Fitting an antibody to a PqqD family protein

The site on this PqqD family protein from Planctomycetota poses a mixed chemical problem. A strand offers backbone hydrogen bonds amid methionine and aromatic side chains, while a neighbouring helix mingles positive and negative charges. A binder must cover the greasy parts without burying polar groups unpaired. All structures and binding verdicts here are computed, and none has been tested by experiment.

Target sequence: MLELNYRVTPDPDVVITELEGKEAVLLHLGTKMYFTLNETGLRIWQMLSSGLTAGEISEIIQNEFDVLPEKARESVLKLIHELIREKLVKVVDG

Starting antibody Fv: VH: QVQLKESGPGLVAPSQSLSITCTVSGFSLTDNSVHWVRQPPGKGLEWLGIIYYNGNTLYDSALMSRLSISKDNSKSQVFLKMNSLQSTDTAMYYCASADFDTSFAMDYWGQGTLVTVSA VL: DVLMTQTPLSLPVSLGDQASISCRSSQILEDDDGDTYLEWYLQKPGQSPKLLIYKVSNRFSGVPDRFSGSGSGTDFTLKISGVEAEDLGVYYCFQHSYGQYTFGGGTQLEIK

Predicted structure:
């Protein structure tokens, strides 16, 4: 599976509220579930909302948060899987 | 060996706040997630929320206003806080571990801690 | 909200019999990724729940072969071949495929 090359986009039923620029709450109007994003999660959300692939996001996260490439890739992919499971994003290239 | 243990206040008055600590061992909170579940006496199970390995949380929107889950990775502790308790919040409270390998199923559970909300 | 309906509420069996427990959801549980996050738990008297089956049909580590899960869409089944005395307790299904994660109401397995 080419997960690093896939893009996801926010589901149109998702409303985001940023909390003082550090965290965010995502509300899915259909599922009625609240998902909170910490600082790193919010940054990843912003980049995927801009159309970056998981691989591109991982490279940026390595630099911005000073983490190892393996850990950055793992963290980004796991978060995207969580977001897909909660219907907060949709896969664009499927 | 994976273990989880809940520690809570036992008896709480109505309108007060609840704090429960889940202490874990045998796994890292940076690699694993934790669910919270409750069970009123003699009744079924009710899912409350999850804190993911990365610190993100998920709740039912009906609970968001009075429920908070947090953790301290270095102390291997997960915290449940609930405000504005009522007698209907009387229940056994469990924490349960989850990871990617079982698709976040609640694979290992604590023994539970009983919280009674009584005037 | 996703309603999970378990039947029967109580299931008396003789040792060695096959038991079958049904769980039906008010929503189709297949996610966009093609997976269904449906689990079965056993709660023995006085104990916390224990995971038996995840993703419909995968037995968790240490769970005996006599337990099997199946189903798709809205209908799911847990089967126990050759019921043993230690299988006594309440069985719960749980879904986390579709928002508002929900348990079924439980099925009490009783030995006649």
């Amino acid at each position: 599976m080419l997960e690093l090359n896939y893009r996801v986009t926010p589901d149109p039923d998702v409303v985001i509220t940023e909390l003082e620029g550090k965290e965010a709450v995502l509300l899915h109007l259909g599922t009625k579930m609240y998902f909170t994003l910490n600082e790193t999660g919010l940054r990843i959300w912003q980049m995927l909302s801009s159309g970056l692939t998981a691989g591109e996001i991982s490279e940026i996260i390595q630099n911005e948060f000073d983490v190892l490439p393996e850990k950055a890739r793992e963290s980004v992919l796991k978060l995207i899987h969580e977001l897909i499971r909660e219907k907060l994003v949709k896969v664009v290239d499927g | 060996q994976v273990q989880l243990k809940e520690s809570g206040p036992g008896l709480v008055a109505p309108s007060q706040s609840l704090s429960i600590t889940c202490t874990v061992s045998g796994f890292s909170l940076t690699d694993n997630s934790v669910h919270w579940v409750r069970q009123p006496p003699g009744k079924g199970l009710e899912w409350l929320g999850i804190i993911y390995y990365n610190g993100n949380t998920l709740y039912d929107s009906a609970l968001m206003s009075r429920l908070s889950i947090s953790k301290d990775n270095s102390k291997s502790q997960v915290f449940l806080k609930m405000n504005s308790l009522q007698s209907t919040d009387t229940a056994m409270y469990y924490c349960a571990s989850a990871d990617f390998d079982t698709s976040f199923a609640m694979d290992y559970w604590g023994q539970g801690t009983l919280v009674t909300v009584s005037a | 909200d996703v309603l999970m309906t378990q039947t029967p509420l109580s299931l008396p069996v003789s040792l060695g019999d096959q038991a079958s427990i049904s769980c039906r959801s008010s929503q189709i549980l297949e996610d966009d990724d093609g997976d269904t996050y449906l689990e079965w738990y056993l709660q023995k008297p006085g104990q916390s729940p224990k995971l038996l089956i995840y993703k419909v049909s995968n037995r968790f580590s240490g769970v005996p072969d006599r337990f099997s899960g199946s189903g798709s869409g809205t209908d799911f089944t847990l089967k126990i071949s050759g019921v043993e005395a230690e299988d006594l307790g309440v069985y719960y299904c749980f879904q986390h495929s579709y928002g508002q994660y929900t348990f079924g109401g439980g099925t009490q397995l009783e030995i006649k």

The binder's heavy and light chain residues carry the prefixes H: and L:, and unprefixed residues are the target's. Numbering runs sequentially along each chain. Every mutant is built on and compared with the baseline, the best design so far.

Initially, CDR-H2 runs alongside the target strand, pairing backbones at Y34 and T36. CDR-H3 meets the helix at K78 and H81, and the light chain gathers around R85, E86 and K87.

Q: With H:T57S/L:D31Y, would you predict a stronger or weaker binder?

A: Neither; it is comparable to before, and the baseline stays. In CDR-H2, serine retains threonine's hydroxyl and its hydrogen bonds to T36. In CDR-L1, tyrosine gives up a salt bridge to K87 but lies against I84, R85 and K87 and hydrogen-bonds to the target backbone, plausibly an even trade.

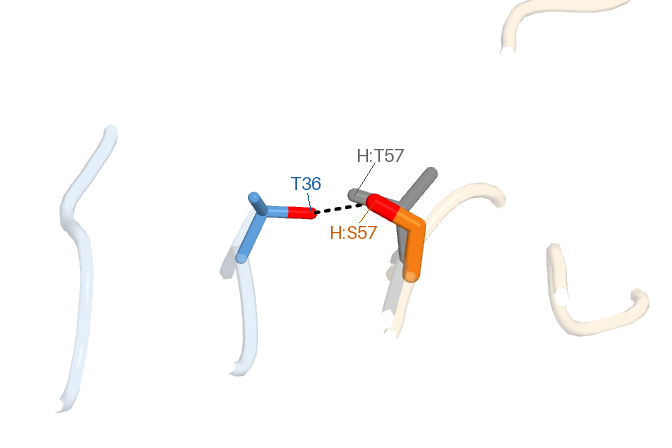
H:T57S beside T36, with the old side chain gray, the new one orange and target residues blue, as in all close-ups. The close-ups each come from a single predicted structure, whose polar contacts are dashed; the discussion ignores those that don't recur across predictions.

Q: How does predicted affinity change with H:Y52D/H:T57N?

A: It falls steeply. No reliable complex emerges, so only the old contacts offer clues. H:Y52 rests against F35 and E82, and aspartate would remove that ring while bringing negative charge near a glutamate. Asparagine might also disturb the pairing with T36.

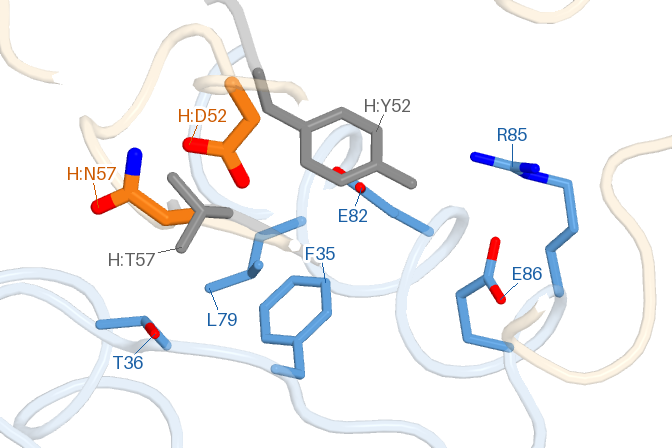
H:Y52D/H:T57N with F35, T36, L79, E82, R85 and E86.

Q: Is predicted binding lost with L:D31L/L:Y37F?

A: Yes, it declines sharply, and the binder cannot be placed with confidence. These CDR-L1 replacements remove the salt bridge to K87 and the hydroxyl of a ring touching R85. Since L:D31Y was tolerated, lost charge alone seems insufficient. Leucine may fit poorly, or the hydroxyl may matter.

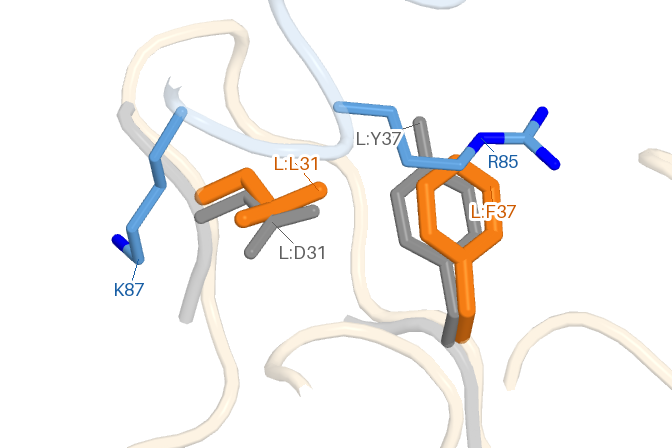
L:D31L/L:Y37F with R85 and K87.

Q: Does H:Y59Q/L:Y98W raise, lower or preserve predicted binding?

A: It raises it, and this mutant becomes the baseline. Glutamine keeps the backbone pairing with Y34 and now leans against that residue. In CDR-L3, tryptophan meets K87 as tyrosine did, offering the lysine a broader ring. Either could help, although L:D31's salt bridge to K87 drops out.

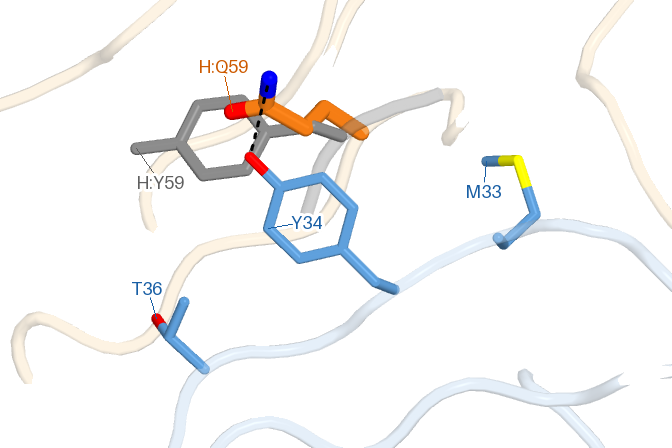
H:Y59Q with M33, Y34 and T36.

Q: If we make H:Y53F/H:N54G, do we lose predicted affinity?

A: No, we gain a great deal, and both replacements are carried forward. Phenylalanine still lies against K78, and glycine maintains the backbone hydrogen bond to N38. H:Y52 gains a hydrogen bond to R85, while some bonding to T36 disappears. These shifts hardly explain so large a gain; perhaps glycine eases the CDR-H2 turn, or shedding a hydroxyl makes the ring easier to bury.

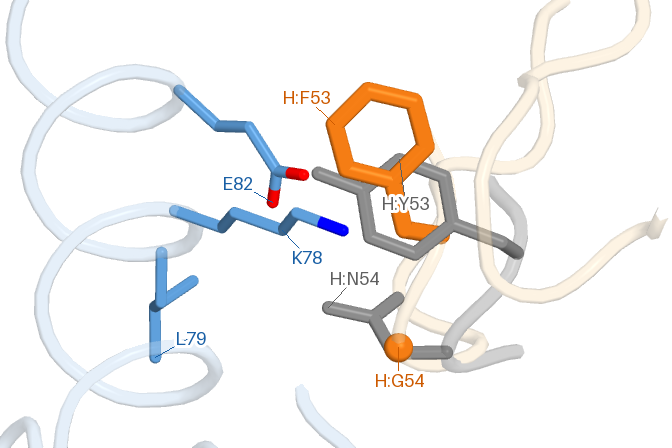
H:Y53F/H:N54G with K78, L79 and E82.

Q: Is L:Y37L/L:G99D expected to improve binding?

A: No, it makes binding worse. Leucine only grazes R85, as tyrosine does in this baseline. In CDR-L3, aspartate presses on T31 and M33 where glycine just brushed them, and it sits near the like charge of E86. L:Y101 also loses contact with M33. Repulsion and crowding are plausible causes.

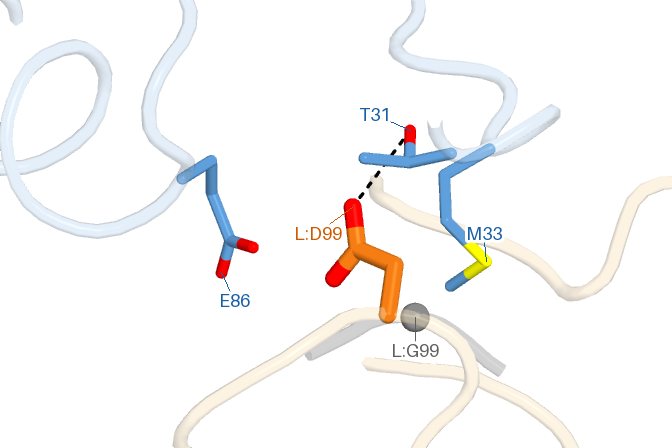
L:G99D with T31, M33 and E86.

Q: Would you expect H:T30Y/L:H96D to give a stronger or weaker binder?

A: Neither, so the baseline stands. In CDR-L3, aspartate turns a hydrogen bond with R85 into a salt bridge. However, CDR-H1 loses the backbone hydrogen bond from H:T30 to K78, and bonds from H:Y52 to R85 and L:S97 to K87 vanish. Gains and losses may cancel.

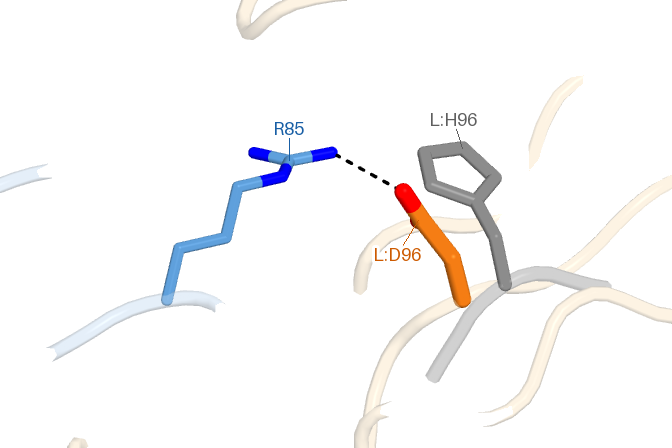
L:H96D with R85.

Q: What happens to predicted affinity with H:N56I/H:F100T?

A: It falls. Isoleucine touches L37, E82 and L83, but gives up asparagine's contact with F35 and cannot make its hydrogen bond to the N38 backbone. H:G54 also lets go of N38. In CDR-H3, threonine scarcely reaches H81, where phenylalanine covered both K78 and H81. Either loss could be responsible.

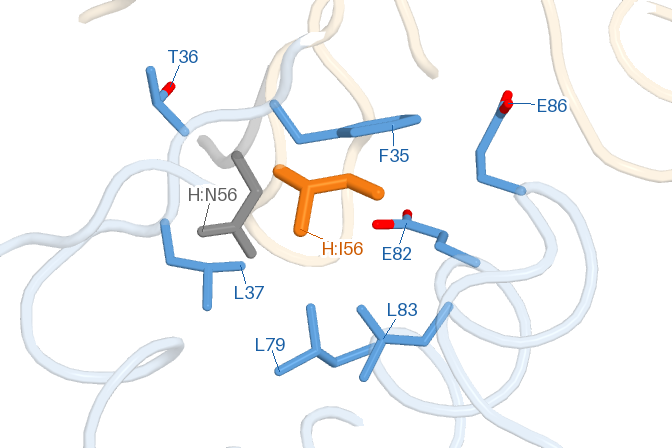
H:N56I with F35, T36, L37, L79, E82, L83 and E86.

Q: Does modelled binding suffer with H:Q59Y/L:W98Y?

A: No, it is preserved, and the baseline retains glutamine and tryptophan. The heavy-chain tyrosine keeps the backbone pairing with Y34 and touches T36, while the light-chain one only skims T31 and K87. This reverses an earlier gain at no clear cost, so that pair's benefit seems uncertain or dependent on its surroundings.

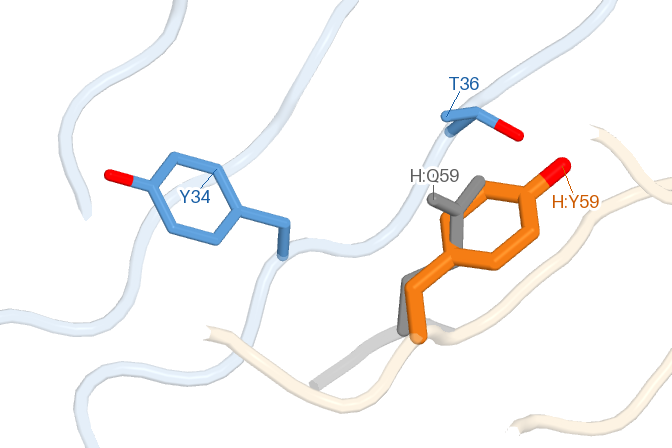
H:Q59Y with Y34 and T36.

Q: Is L:S97T/L:G99L predicted to raise, lower or preserve binding?

A: It lowers it drastically, leaving no trustworthy binding arrangement. In the baseline, L:S97 makes a backbone hydrogen bond to K87, and L:G99 sits just off T31 and M33. Added bulk may distort CDR-L3 or crowd the target, though neither replacement is tested alone.

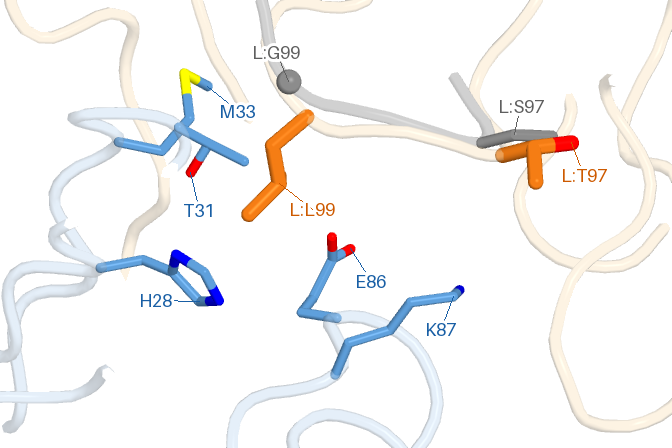
L:S97T/L:G99L with H28, T31, M33, E86 and K87.

Q: If we make H:S103A/L:D31F, does computed affinity drop?

A: No, affinity is kept, and the baseline is unchanged. Alanine in CDR-H3 has only glancing contact with R85, like serine. Phenylalanine replaces L:D31's intermittent salt bridge to K87 by lying against R85 and K87. As with tyrosine, a ring beside these long basic side chains seems a fair substitute for charge.

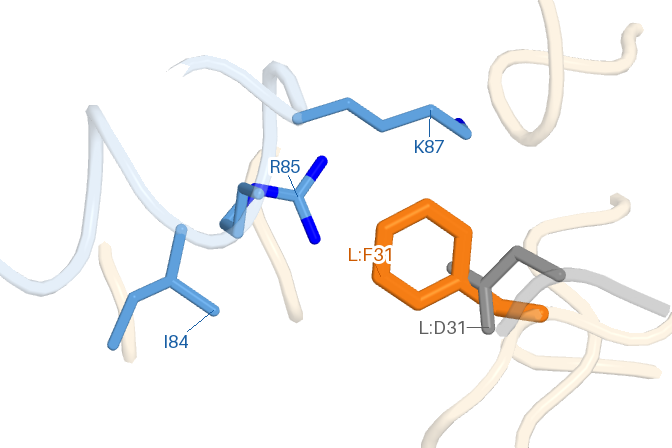
L:D31F with I84, R85 and K87.

Q: Does L:D32S improve predicted binding?

A: Yes, and it joins the baseline. This lone CDR-L1 replacement exchanges a salt bridge to K90 for a hydrogen bond to K87, and L:Y37 settles against R85. The new bond does not persist in later models, so the benefit may come from thinning the negative charge in an aspartate-rich loop.

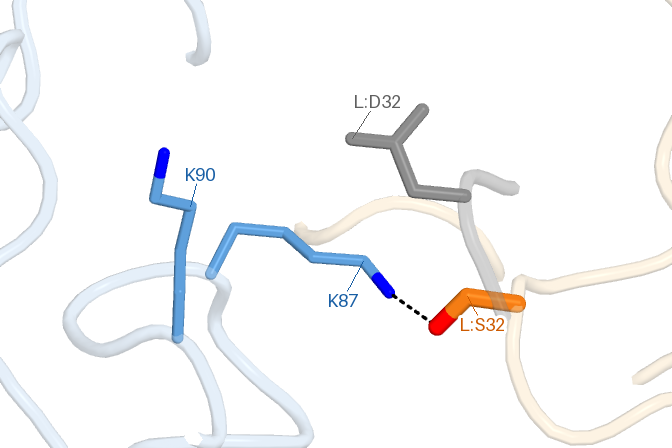
L:D32S with K87 and K90.

Q: Would H:Y52V make a stronger or weaker binder in the model?

A: Much weaker, with no dependable fit to the target. Tyrosine here touches F35 and E82 and hydrogen-bonds to E86, linking strand and helix. Valine is short and has no hydroxyl, so it probably leaves a gap. This single replacement shows how heavily the predicted interface depends on H:Y52.

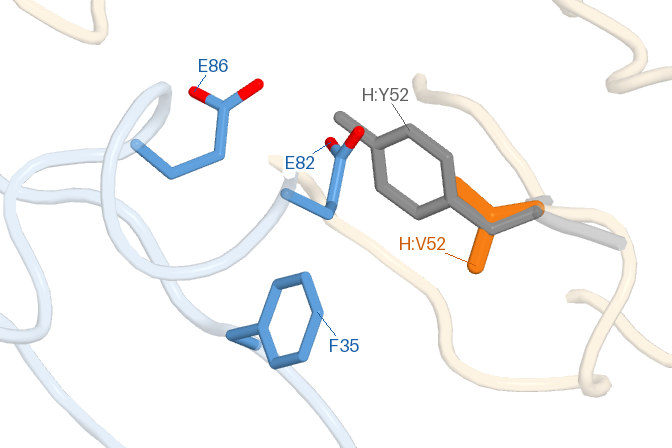
H:Y52V with F35, E82 and E86.

Q: What change in predicted affinity follows H:Y52V/H:N56S?

A: It plunges, and the binder's placement is uncertain. Serine shortens a side chain that touches F35 and L37 and bonds to the N38 backbone. Because H:Y52V alone causes a collapse, we learn only that serine does not rescue it.

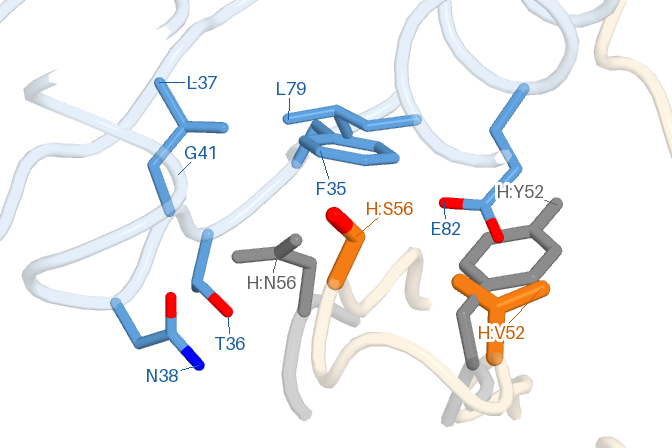
H:Y52V/H:N56S superimposed on the baseline's pose, with F35, T36, L37, N38, G41, L79 and E82.

Q: Is predicted binding lost with H:T57I/H:F104Y?

A: No, it is gained, and this becomes the baseline. Isoleucine sacrifices threonine's hydroxyl bonding but preserves the backbone pairing with T36, and its branched shape suits a strand. In CDR-H3, phenylalanine had no consistent contact, whereas tyrosine rests against E82 and hydrogen-bonds to it. H:F100 also regains H81. The E82 bond is an appealing explanation, but the two replacements share the credit.

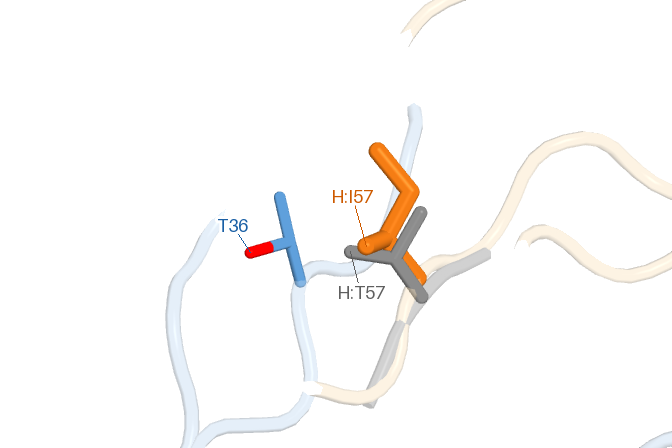
H:T57I with T36.

Q: Does L:Y37D/L:S97P raise, lower or preserve expected binding?

A: It lowers it greatly. Aspartate forms a salt bridge with R85 in place of the ring contact, but L:D31 loses its own bridge to that arginine. Proline touches R85 while forfeiting the backbone hydrogen bond to K87. L:H96's backbone bond to R85 and L:Y101's contact with M33 go too, suggesting that proline reshapes CDR-L3.

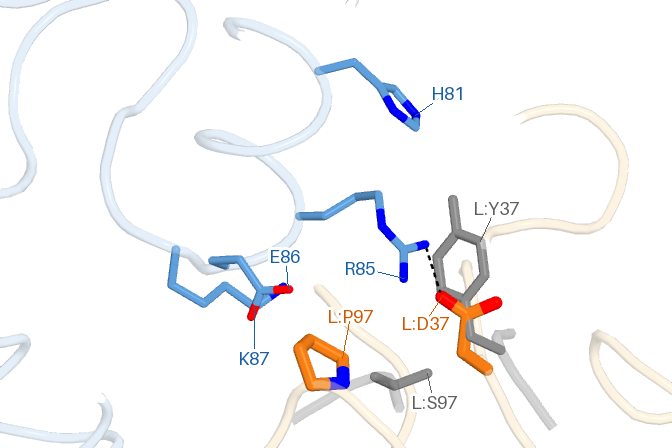
L:Y37D/L:S97P with H81, R85, E86 and K87.

Q: If we make H:Y104H/L:G99M, do we lose predicted affinity?

A: Yes, affinity falls. The shorter histidine hardly reaches E82 and loses tyrosine's hydrogen bond. Methionine makes firmer contact with M33 than glycine did, but L:Y101 loses its own contact there, as it did with L:G99D. Both changes could contribute.

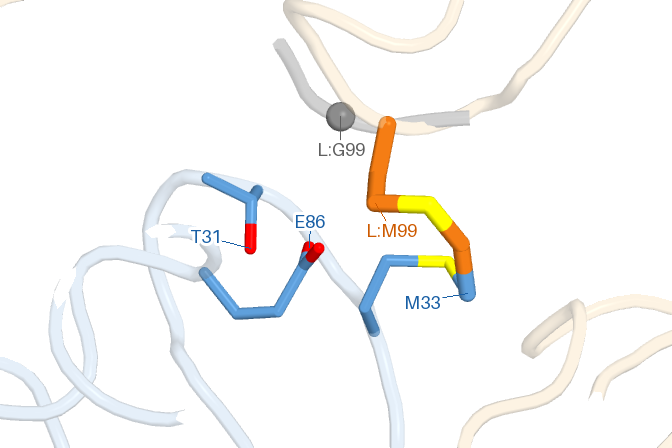
L:G99M with T31, M33 and E86.

Q: Does H:L58I/L:S32T improve computed binding?

A: No, it makes binding far worse. In CDR-H2, isoleucine touches M33, F35 and E86 just as leucine does. Threonine hydrogen-bonds to K87, where serine now has no lasting contact. Both L:D31 and L:Y37 disengage from R85, but the contacts do not readily explain so large a drop.

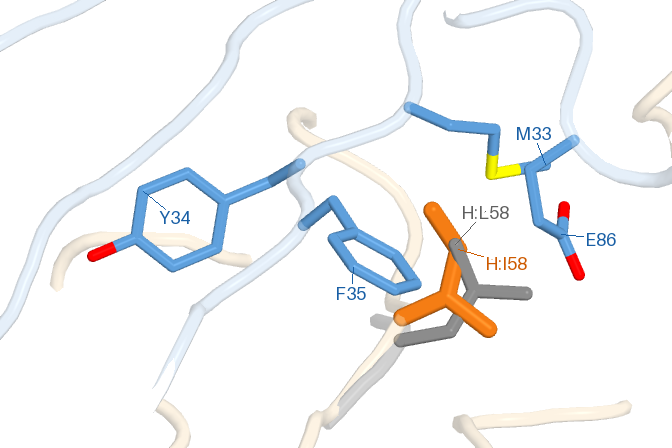
H:L58I with M33, Y34, F35 and E86.

The best design overall carries H:Y53F/H:N54G/H:T57I/H:Y59Q/H:F104Y and L:D32S/L:Y98W. Its modelled interface is confident, and it is predicted to bind far better than the starting antibody.

Final sequence: VH: QVQLKESGPGLVAPSQSLSITCTVSGFSLTDNSVHWVRQPPGKGLEWLGIIYFGGNILQDSALMSRLSISKDNSKSQVFLKMNSLQSTDTAMYYCASADFDTSYAMDYWGQGTLVTVSA VL: DVLMTQTPLSLPVSLGDQASISCRSSQILEDSDGDTYLEWYLQKPGQSPKLLIYKVSNRFSGVPDRFSGSGSGTDFTLKISGVEAEDLGVYYCFQHSWGQYTFGGGTQLEIK

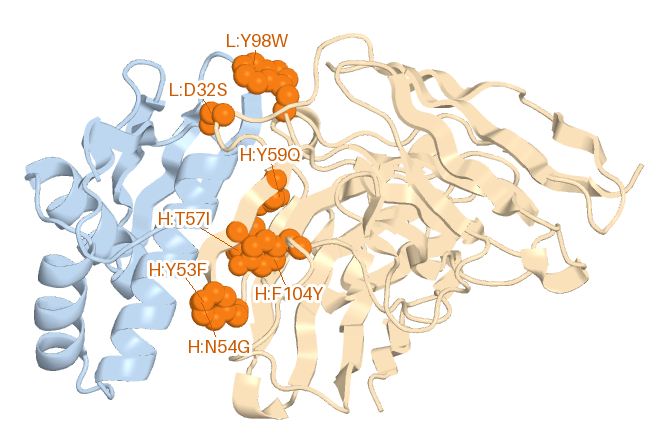
The whole final complex, with the target pale blue, the binder pale orange and side chains that differ from the start as orange spheres.

What, then, does this target want? Along its strand, the predictions favor backbone pairing from H:I57, H:Q59 and H:S61, with some freedom of side chain at the first two. They favor tyrosine at H:52 between F35 and E82, leucine at H:58 against M33 and F35, and asparagine at H:56 to bond with the N38 backbone. Phenylalanine at H:53 together with glycine at H:54 gives the largest predicted gain.

Along the helix, they favor aromatic rings: H:F100 against K78 and H81, H:Y104 bonding to E82, L:Y37 against R85 and L:Y101 bonding to E86. Near K87, they favor serine over aspartate at L:32 and accept either aspartate or an aromatic ring at L:31.

The predictions argue most directly against shrinking H:Y52. They also discourage replacing L:Y37, L:S97 or L:G99, or making the conservative-looking pair H:L58I/L:S32T, though all that evidence comes from double mutants. No mutant that adds a salt bridge to R85 at the replaced position improves predicted binding, so charge pairing alone appears a poor guide to this site.